Researcher: The target is a BolA family transcriptional regulator from Gammaproteobacteria: MLKTMLTMKRFQKEIYQSQERINLRDLRRKMINKIKELLSKNLNISELDILDESPNHGGYNGSVTHVKIIVISDDFTELKLLDRHKLVYKAMDTLVSQIHAISIIAKTPYEWSKSNDFQQSPPCGKQN

The starting nanobody, numbered sequentially along the chain, is: EVQLVESGGGLVQAGGSLRLSCVASGIDDISYYMAWYRQPPGNERDWVATIGESLTSYADSVKGRFTVSRDNAKNTLYLQMNSLEPEDTATYYCWDNDDRIWGQGTLVTVSS

Co-folded model of the target and the binder:
């Protein structure tokens, strides 16, 4: 009786933790997909990746607060870095104000073929 | 529960190749952003490679020798390691950004 009840309590905890993880994952994906949709709608994108760096910051609560946007587009041709960032911010529209920190890598396809490095900021604690 | 399980590590001679796998269980699909890290004996965990939806990136020390790839249908991340050198000896970990979890690691030992 007691052993069976303790096993059921452990099982119920595992289900709750799994559902919470799925819910947080869905929220992050929804935000990332919104950013992708706005960027793709407003820029002629060759390649796009959006990295959620929010886990690497103190006070992390599962929401998307810090992102790195890697966007490859011919729209950046002959634009200086500041102007490229302005295009990205403009393409994101009002969503920009919902994200605490945005890091942008904005290159043309030619530039990307010459230098294609990006790296996520290290996660909190390099060890488990 | 979401878990990452690395496999494919082992002992290999310098110049050899290994393919590591990282299988995600407890979810329907793997993260948009996955990465490989490694921890050499007595050292800190170092970044190796990153794969997003369409782009990949590598640490300078492994460029041209290592290839990261993914099979979303199998919820599996791969690391193909060619031209292995003794300094590649480390425990290799995969990282799932969406779930914020590390795998348990798989040991790669490269002998001279």
């Amino acid at each position: 009786m007691l052993k069976t009840m303790l096993t059921m309590k452990r099982f119920q905890k595992e289900i709750y933790q799994s559902q919470e993880r799925i819910n947080l994952r869905d929220l992050r994906r929804k935000m990332i997909n919104k950013i992708k949709e706005l960027l793709s709608k407003n820029l002629n994108i060759s390649e796009l990746d959006i990295l959620d760096e929010s886990p690497n910051h103190g006070g992390y609560n599962g929401s998307v607060t810090h992102v790195k946007i890697i966007v490859i587009s011919d729209d950046f041709t002959e634009l200086k870095l500041l102007d490229r960032h302005k295009l990205v911010y403009k393409a994101m529209d009002t969503l920009v104000s919902q994200i605490h920190a945005i890091s942008i890598i904005a290159k043309t396809p030619y530039e990307w073929s010459k230098s294609n490095d990006f790296q996520q900021s290290p996660p909190c604690g390099k060890q488990n | 529960e979401v878990q990452l399980v690395e496999s494919g590590g082992g002992l290999v001679q310098a110049g050899g190749s290994l393919r590591l796998s990282c299988v995600a269980s407890g979810i329907d699909d793997i993260s948009y952003y996955m990465a490989w890290y490694r921890q050499p004996p007595g050292n800190e965990r170092d970044w190796v490679a990153t794969i997003g939806e369409s782009l990949t990136s590598y640490a300078d020390s492994v460029k041209g020798r290592f290839t990261v790839s993914r099979d979303n249908a199998k919820n599996t991340l791969y690391l193909q390691m060619n031209s292995l050198e003794p300094e590649d000896t480390a425990t290799y970990y995969c990282w799932d950004n969406d779930d914020r979890i590390w795998g348990q690691g798989t040991l790669v030992t490269v002998s001279s």

Modeller: All structures and outcomes here are computed predictions, not laboratory measurements.

Researcher: The binder's Gly52, in CDR2, only grazes target Asp49. What does Gly52Lys do?

Modeller: It is predicted to be damaging. No reliable binding arrangement emerges, suggesting that a long side chain lacks room here, even one that could attract aspartate.

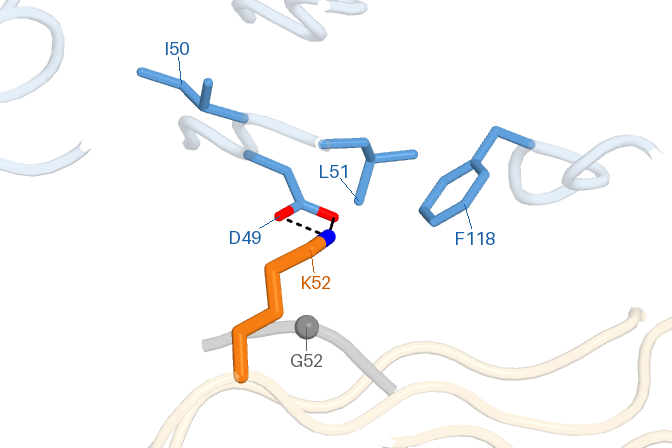
Gly52Lys near target Asp49, Leu51 and Phe118, with the old side chain gray, the new one orange and target residues blue. Throughout, dashed lines are the polar contacts of just the one model drawn; a bond that most other predictions lack is treated as absent in the text.

Researcher: And Gly52Tyr, at that same light contact?

Modeller: The modelled interface deteriorates, and the nanobody's placement is uncertain. Lysine and tyrosine share little but bulk, so size is the likely problem.

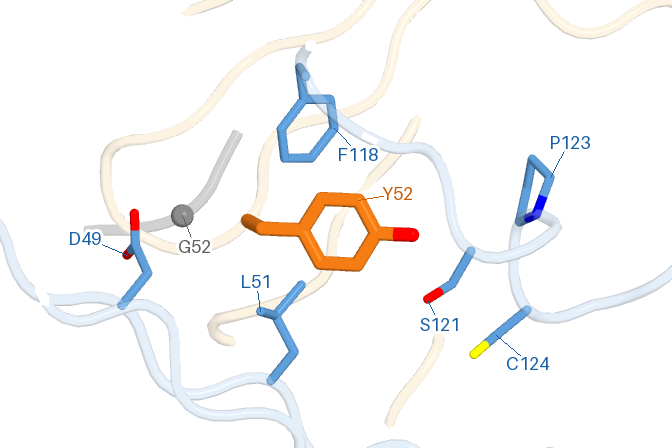
Gly52Tyr near target Asp49, Leu51 and Phe118.

Researcher: In CDR1, Ile27 rests against Arg25 on a target helix. How does Ile27Gln fare?

Modeller: It is predicted to improve binding, and this design becomes the template. Glutamine makes no lasting target contact, but binder Asp28 gains a salt bridge to target Arg21, and binder Asn97 a hydrogen bond to target Asn56. A polar residue may let CDR1 settle better beside the charged helix.

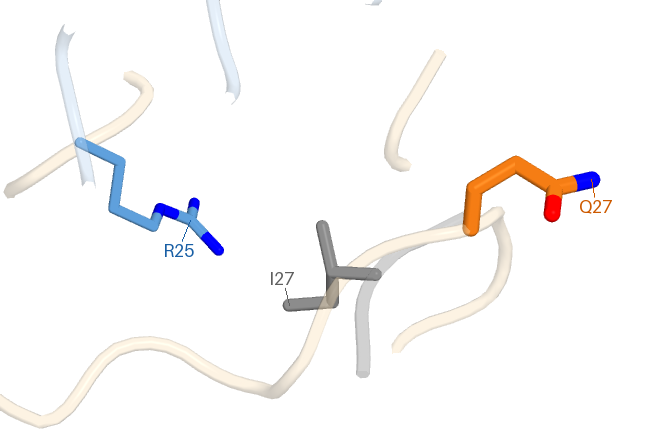
Ile27Gln near target Arg25.

Researcher: CDR2's Leu55 lies against target Glu47, Asp49, Ile70, Trp112 and Phe118, with a backbone hydrogen bond to Asp49. What about Leu55Phe?

Modeller: That is expected to reduce affinity. The complex has no dependable geometry, perhaps because a rigid ring cannot fit where branched leucine does.

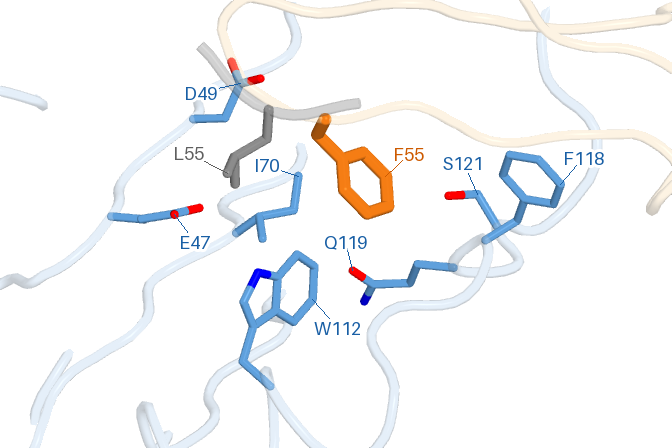
Leu55Phe near target Asp49, Ile70, Trp112 and Phe118.

Researcher: CDR3's Asn97 hydrogen-bonds to target Asn56, Gln120 and the Asp52 backbone. What comes of Asn97Leu?

Modeller: The swap is predicted to be deleterious, and the docking is unresolved. Leucine is similar in size but has no amide, so side-chain hydrogen bonding probably matters here.

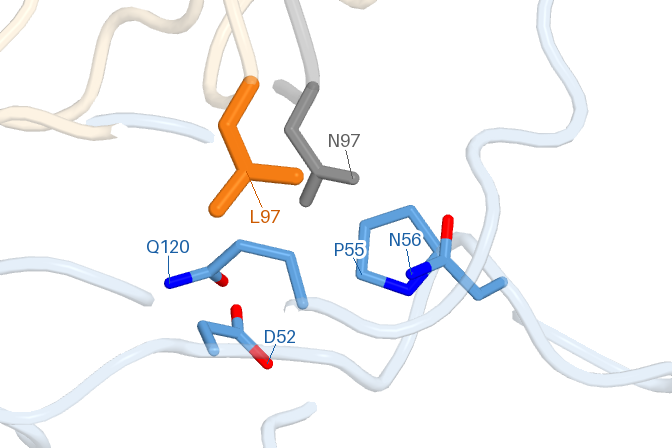
Asn97Leu near target Asp52, Asn56 and Gln120.

Researcher: Suppose Leu55Arg replaces the leucine among target Glu47, Asp49, Ile70, Trp112 and Phe118?

Modeller: The modelled interface deteriorates sharply, leaving no trustworthy placement. Despite the nearby acids, this site seems to prefer a compact hydrophobic group to a long charged one.

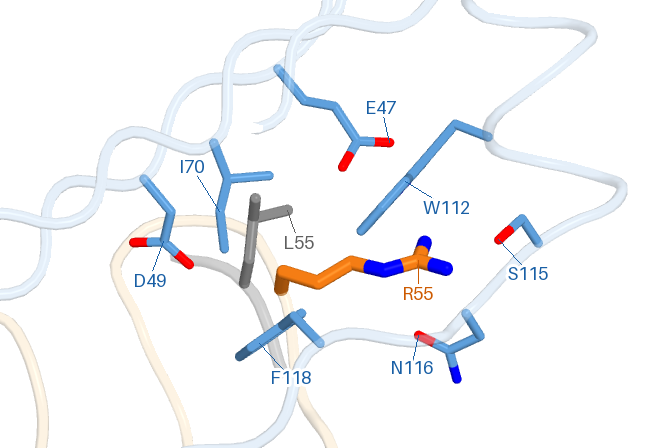
Leu55Arg near target Glu47, Asp49, Ile70 and Trp112.

Researcher: CDR1's Tyr33 contacts target Leu51, Asp52 and Gln120. How does Tyr33Leu compare?

Modeller: It is predicted to impair binding. New contacts cannot be assigned reliably, but leucine may cover this surface less well than a flat ring.

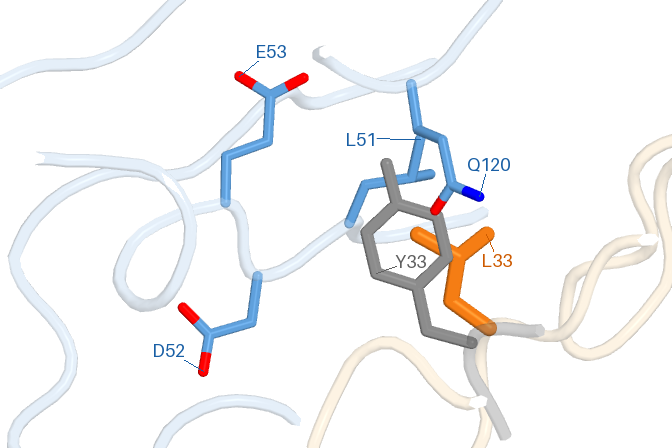
Tyr33Leu near target Leu51, Asp52 and Gln120.

Researcher: Take Leu55Arg, Ser57Asn and Arg100Gln together. Leu55 occupies the site by target Ile70, CDR2's Ser57 touches target Asp117 and Phe118, and CDR3's Arg100 touches target Pro55.

Modeller: The combination is predicted to be very damaging, with no settled arrangement. Leu55Arg alone has a similar predicted effect, so this says little about the other swaps.

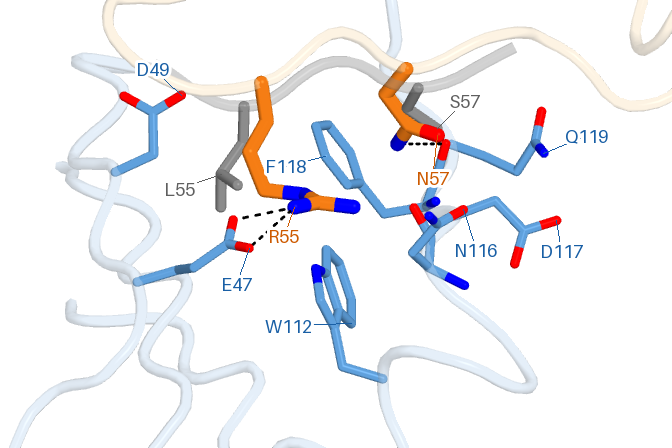
Leu55Arg and Ser57Asn near target Asp49, Trp112, Asp117 and Phe118.

Researcher: CDR2's Glu53 forms a salt bridge with target Lys36 and a backbone hydrogen bond to target Asp49, whose charge it shares. What happens with Glu53Lys?

Modeller: It is expected to reduce affinity greatly, and the binding mode becomes unclear. Trading attraction to Lys36 for repulsion probably outweighs any relief near Asp49.

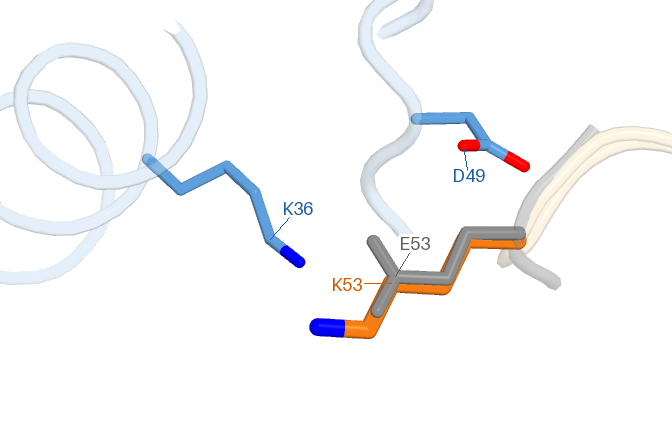
Glu53Lys laid onto the earlier design's pose, near target Lys36 and Asp49.

Researcher: What if Tyr33Phe removes the hydroxyl from the ring touching target Leu51, Asp52 and Gln120?

Modeller: That is predicted to be neutral, so the template keeps tyrosine. Phenylalanine retains target Leu51 and otherwise shifts to Asp49, Ile50, Ile70 and Phe118. The ring appears to matter more than the hydroxyl.

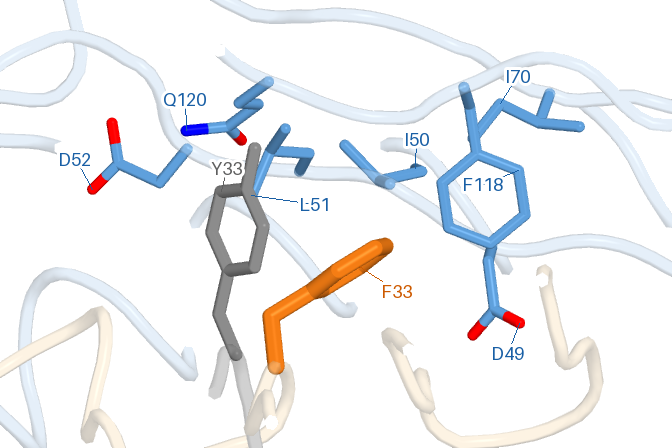
Tyr33Phe near target Asp49, Leu51, Ile70 and Phe118.

Researcher: Binder Arg100 leans on target Pro55 and hydrogen-bonds to its backbone. What does Arg100Gln do alone?

Modeller: It is predicted to be advantageous and joins the template. Glutamine keeps the Pro55 contact without the hydrogen bond, while binder Thr50 gains packing against target Gln120. A shorter, neutral side chain may fit better, though the contacts leave the reason open.

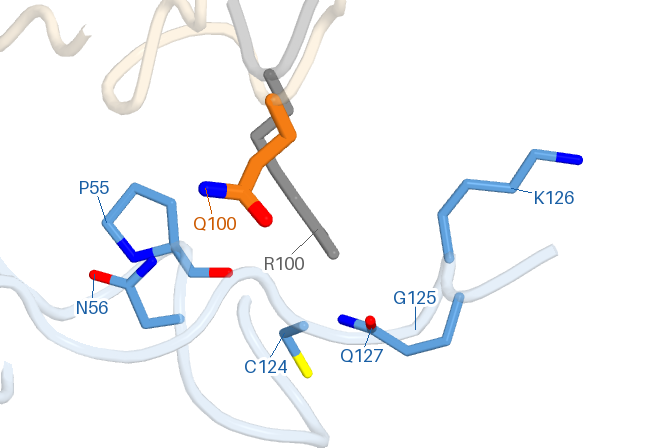
Arg100Gln near target Pro55, Cys124 and Gly125.

Researcher: And Tyr33Trp, enlarging the ring beside target Leu51, Asp52 and Gln120?

Modeller: The modelled interface deteriorates. Tryptophan touches target Leu51, Asp52 and Glu53, but both it and binder Thr50 lose target Gln120. The double ring may displace that loop, suggesting a single ring is the best size.

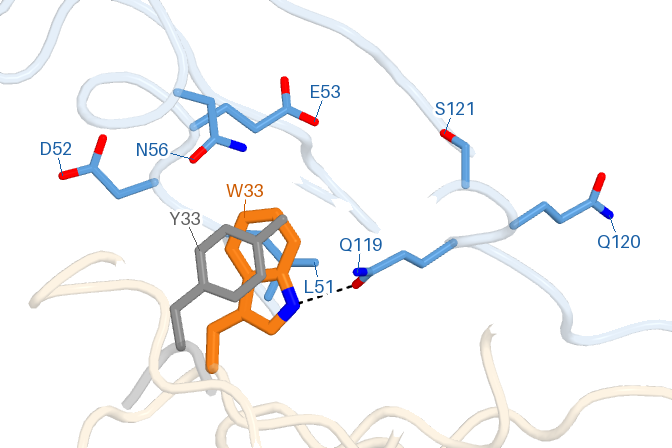
Tyr33Trp near target Leu51, Asp52, Glu53 and Gln120.

Researcher: Consider Thr50Ala, Gly52Met and Leu55Phe, all in CDR2. Thr50 touches target Phe118 and hydrogen-bonds to Gln120, Gly52 skims target Asp49 and Leu51, and Leu55 contacts target Asp49, Ile70 and Trp112.

Modeller: Together they are predicted to impair binding severely, and no convincing complex forms. Crowding at binder positions 52 and 55 would fit the earlier designs, but the blame cannot be divided.

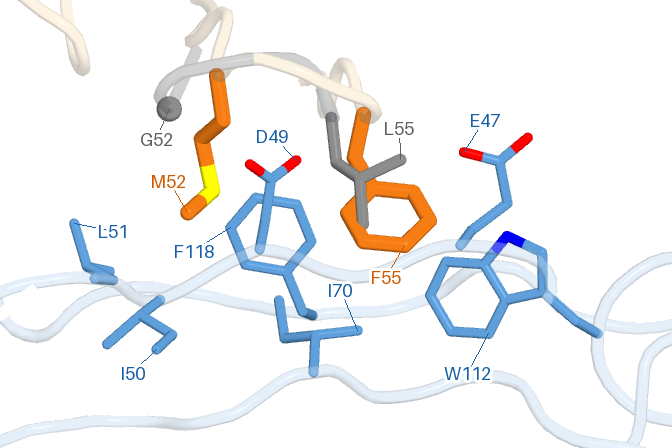
Leu55Phe and Gly52Met near target Asp49, Leu51, Ile70 and Trp112.

Researcher: What about Tyr32Pro, Ser54Ile and Ser57Phe? CDR1's Tyr32 lies against target Arg29, CDR2's Ser54 hydrogen-bonds to target Asp49, and Ser57 touches target Phe118 and bonds to its backbone.

Modeller: This design is expected to enhance affinity and becomes the template. Pro32 only brushes Arg29, Ile54 keeps a backbone bond to Asp49, and Phe57 nestles against target Ile70, Trp112 and Phe118. Covering that hydrophobic patch plausibly helps, although no swap is isolated.

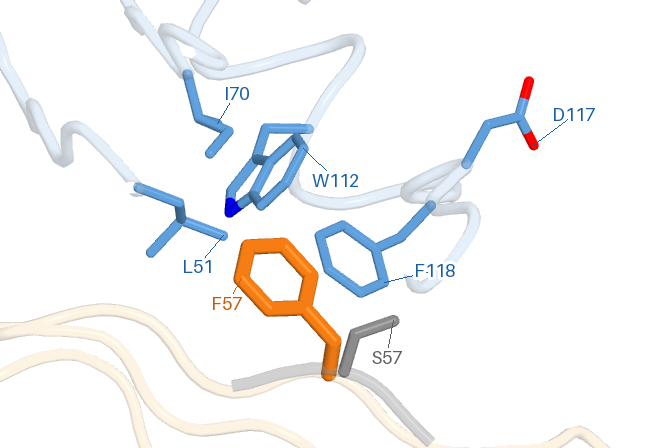
Ser57Phe near target Ile70, Trp112 and Phe118.

Researcher: Then what does Phe57Asn do to that contact with target Ile70, Trp112 and Phe118?

Modeller: It is predicted to be strongly deleterious. The nanobody shifts, and asparagine touches target Phe118 and Gln119, bonding to the Phe118 backbone but leaving Ile70 and Trp112. That bond apparently cannot replace the ring's hydrophobic packing.

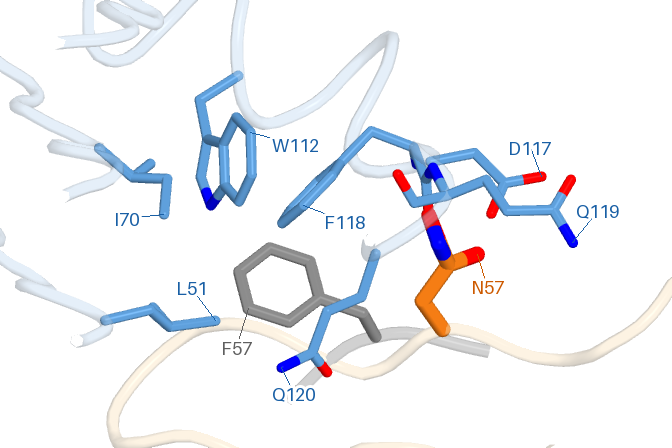
Phe57Asn near target Ile70, Trp112, Phe118 and Gln119.

Researcher: Binder Gln27 now just skirts target Ser18 and Ile22. How does Gln27Lys fare?

Modeller: It is predicted to be tolerated, without gain, so glutamine stays. Lysine finds no steady partner. Binder Asp28 loses its salt bridge to target Arg21, while binder Asp29 gains bridges to target Arg25 and Arg29, which may compensate.

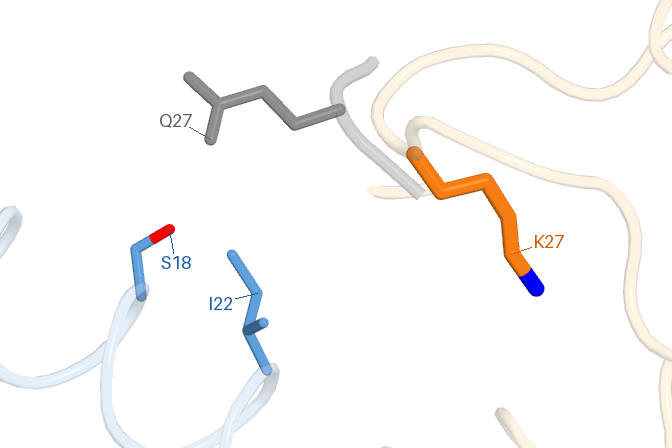
Gln27Lys near target Ser18 and Ile22.

Researcher: CDR1's Ile30 makes only faint contact with target Arg29. What follows from Ile30Glu?

Modeller: The modelled interface deteriorates markedly. Glutamate bonds to Arg29 only through its backbone, and the binder loses links to target Arg21, Asn56 and Phe118. Isoleucine may support the shape of CDR1, but its direct contact does not explain so large a change.

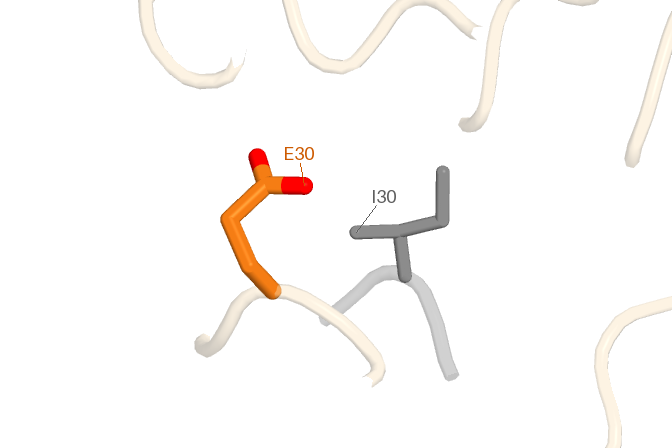
Ile30Glu, with no target residue close enough to be drawn.

Researcher: Take Pro32Tyr, Phe57Asn and Gln100Arg. Pro32 grazes target Arg29, Phe57 covers target Ile70, Trp112 and Phe118, and Gln100 now touches target Pro55 and bonds to the Cys124 and Gly125 backbone.

Modeller: A steep reduction in affinity is expected. Tyr32 meets Arg29, Asn57 touches target Asp117 and Phe118, and Arg100 retains only Pro55. Phe57Asn alone could account for the decline, so the other swaps' shares are unknown.

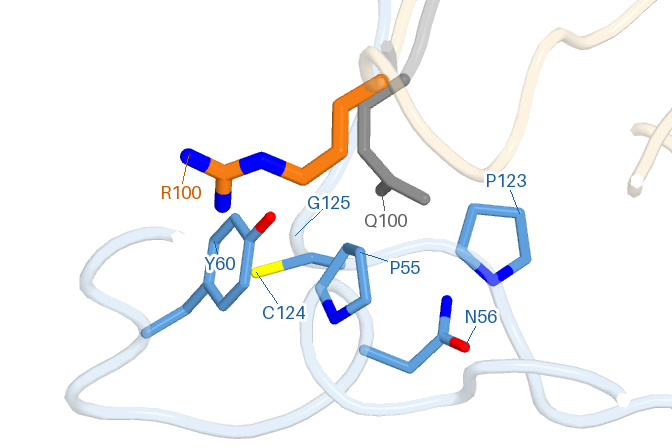
Gln100Arg near target Pro55, Cys124 and Gly125.

Researcher: What about Tyr33Phe with CDR3's Trp95Tyr and Ile101Tyr? Tyr33 touches target Leu51 and Asp52 and now bonds to Gln120, Trp95 rests on target Pro123, and Ile101 has no regular partner.

Modeller: This design is predicted to be highly damaging. Phe33 contacts target Asp49, Ile50 and Leu51, Tyr95 keeps Pro123, and Tyr101 bonds to target Arg21, which loses its salt bridge with binder Asp28. Tyr101 may compete for that arginine, but no swap can be singled out, and Tyr33Phe's predicted neutrality comes from an earlier template.

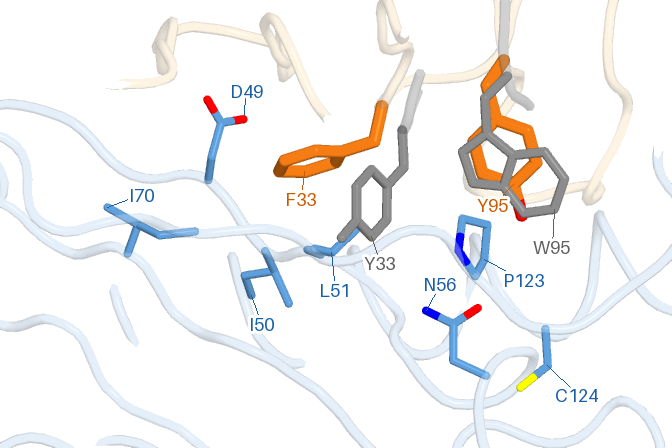
Tyr33Phe and Trp95Tyr near target Asp49, Leu51 and Pro123.

Researcher: Which design is best overall?

Modeller: The template carrying Ile27Gln, Tyr32Pro, Ser54Ile, Ser57Phe and Arg100Gln is predicted to bind far better than the start, with moderate confidence in its interface: EVQLVESGGGLVQAGGSLRLSCVASGQDDISPYMAWYRQPPGNERDWVATIGEILTFYADSVKGRFTVSRDNAKNTLYLQMNSLEPEDTATYYCWDNDDQIWGQGTLVTVSS

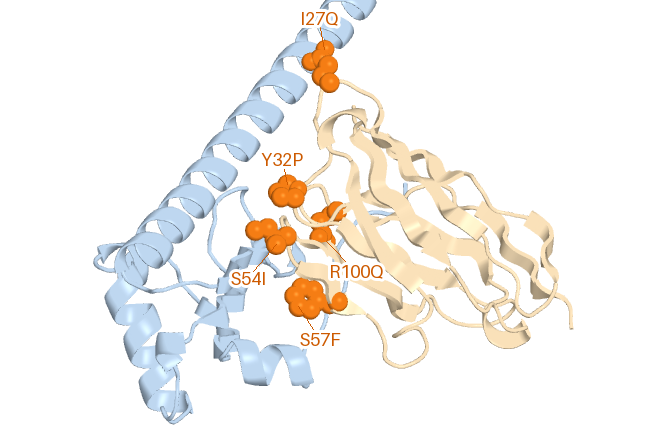
The final complex, with the target pale blue, the binder pale orange and side chains that differ from the start as orange spheres.

Researcher: What does this target want from a binder?

Modeller: In CDR2, the predictions favor backbone hydrogen bonds along the target strand at Asp49, glycine at 52, glutamate at 53 facing target Lys36, leucine at 55, and phenylalanine at 57 over target Ile70, Trp112 and Phe118. They also favor a single aromatic ring at binder position 33, a polar residue at 27, isoleucine at 30, and neutral amides at 97 and 100 to hydrogen-bond with target Asn56 and nearby backbone. Binder Asp28 and Trp95 add contacts with the target's helical arginines and Pro123, though neither is varied alone.

They disfavor bulk at 52, positive charge at 53, arginine or phenylalanine at 55, asparagine at 57, leucine at 97, leucine or tryptophan at 33, and glutamate at 30.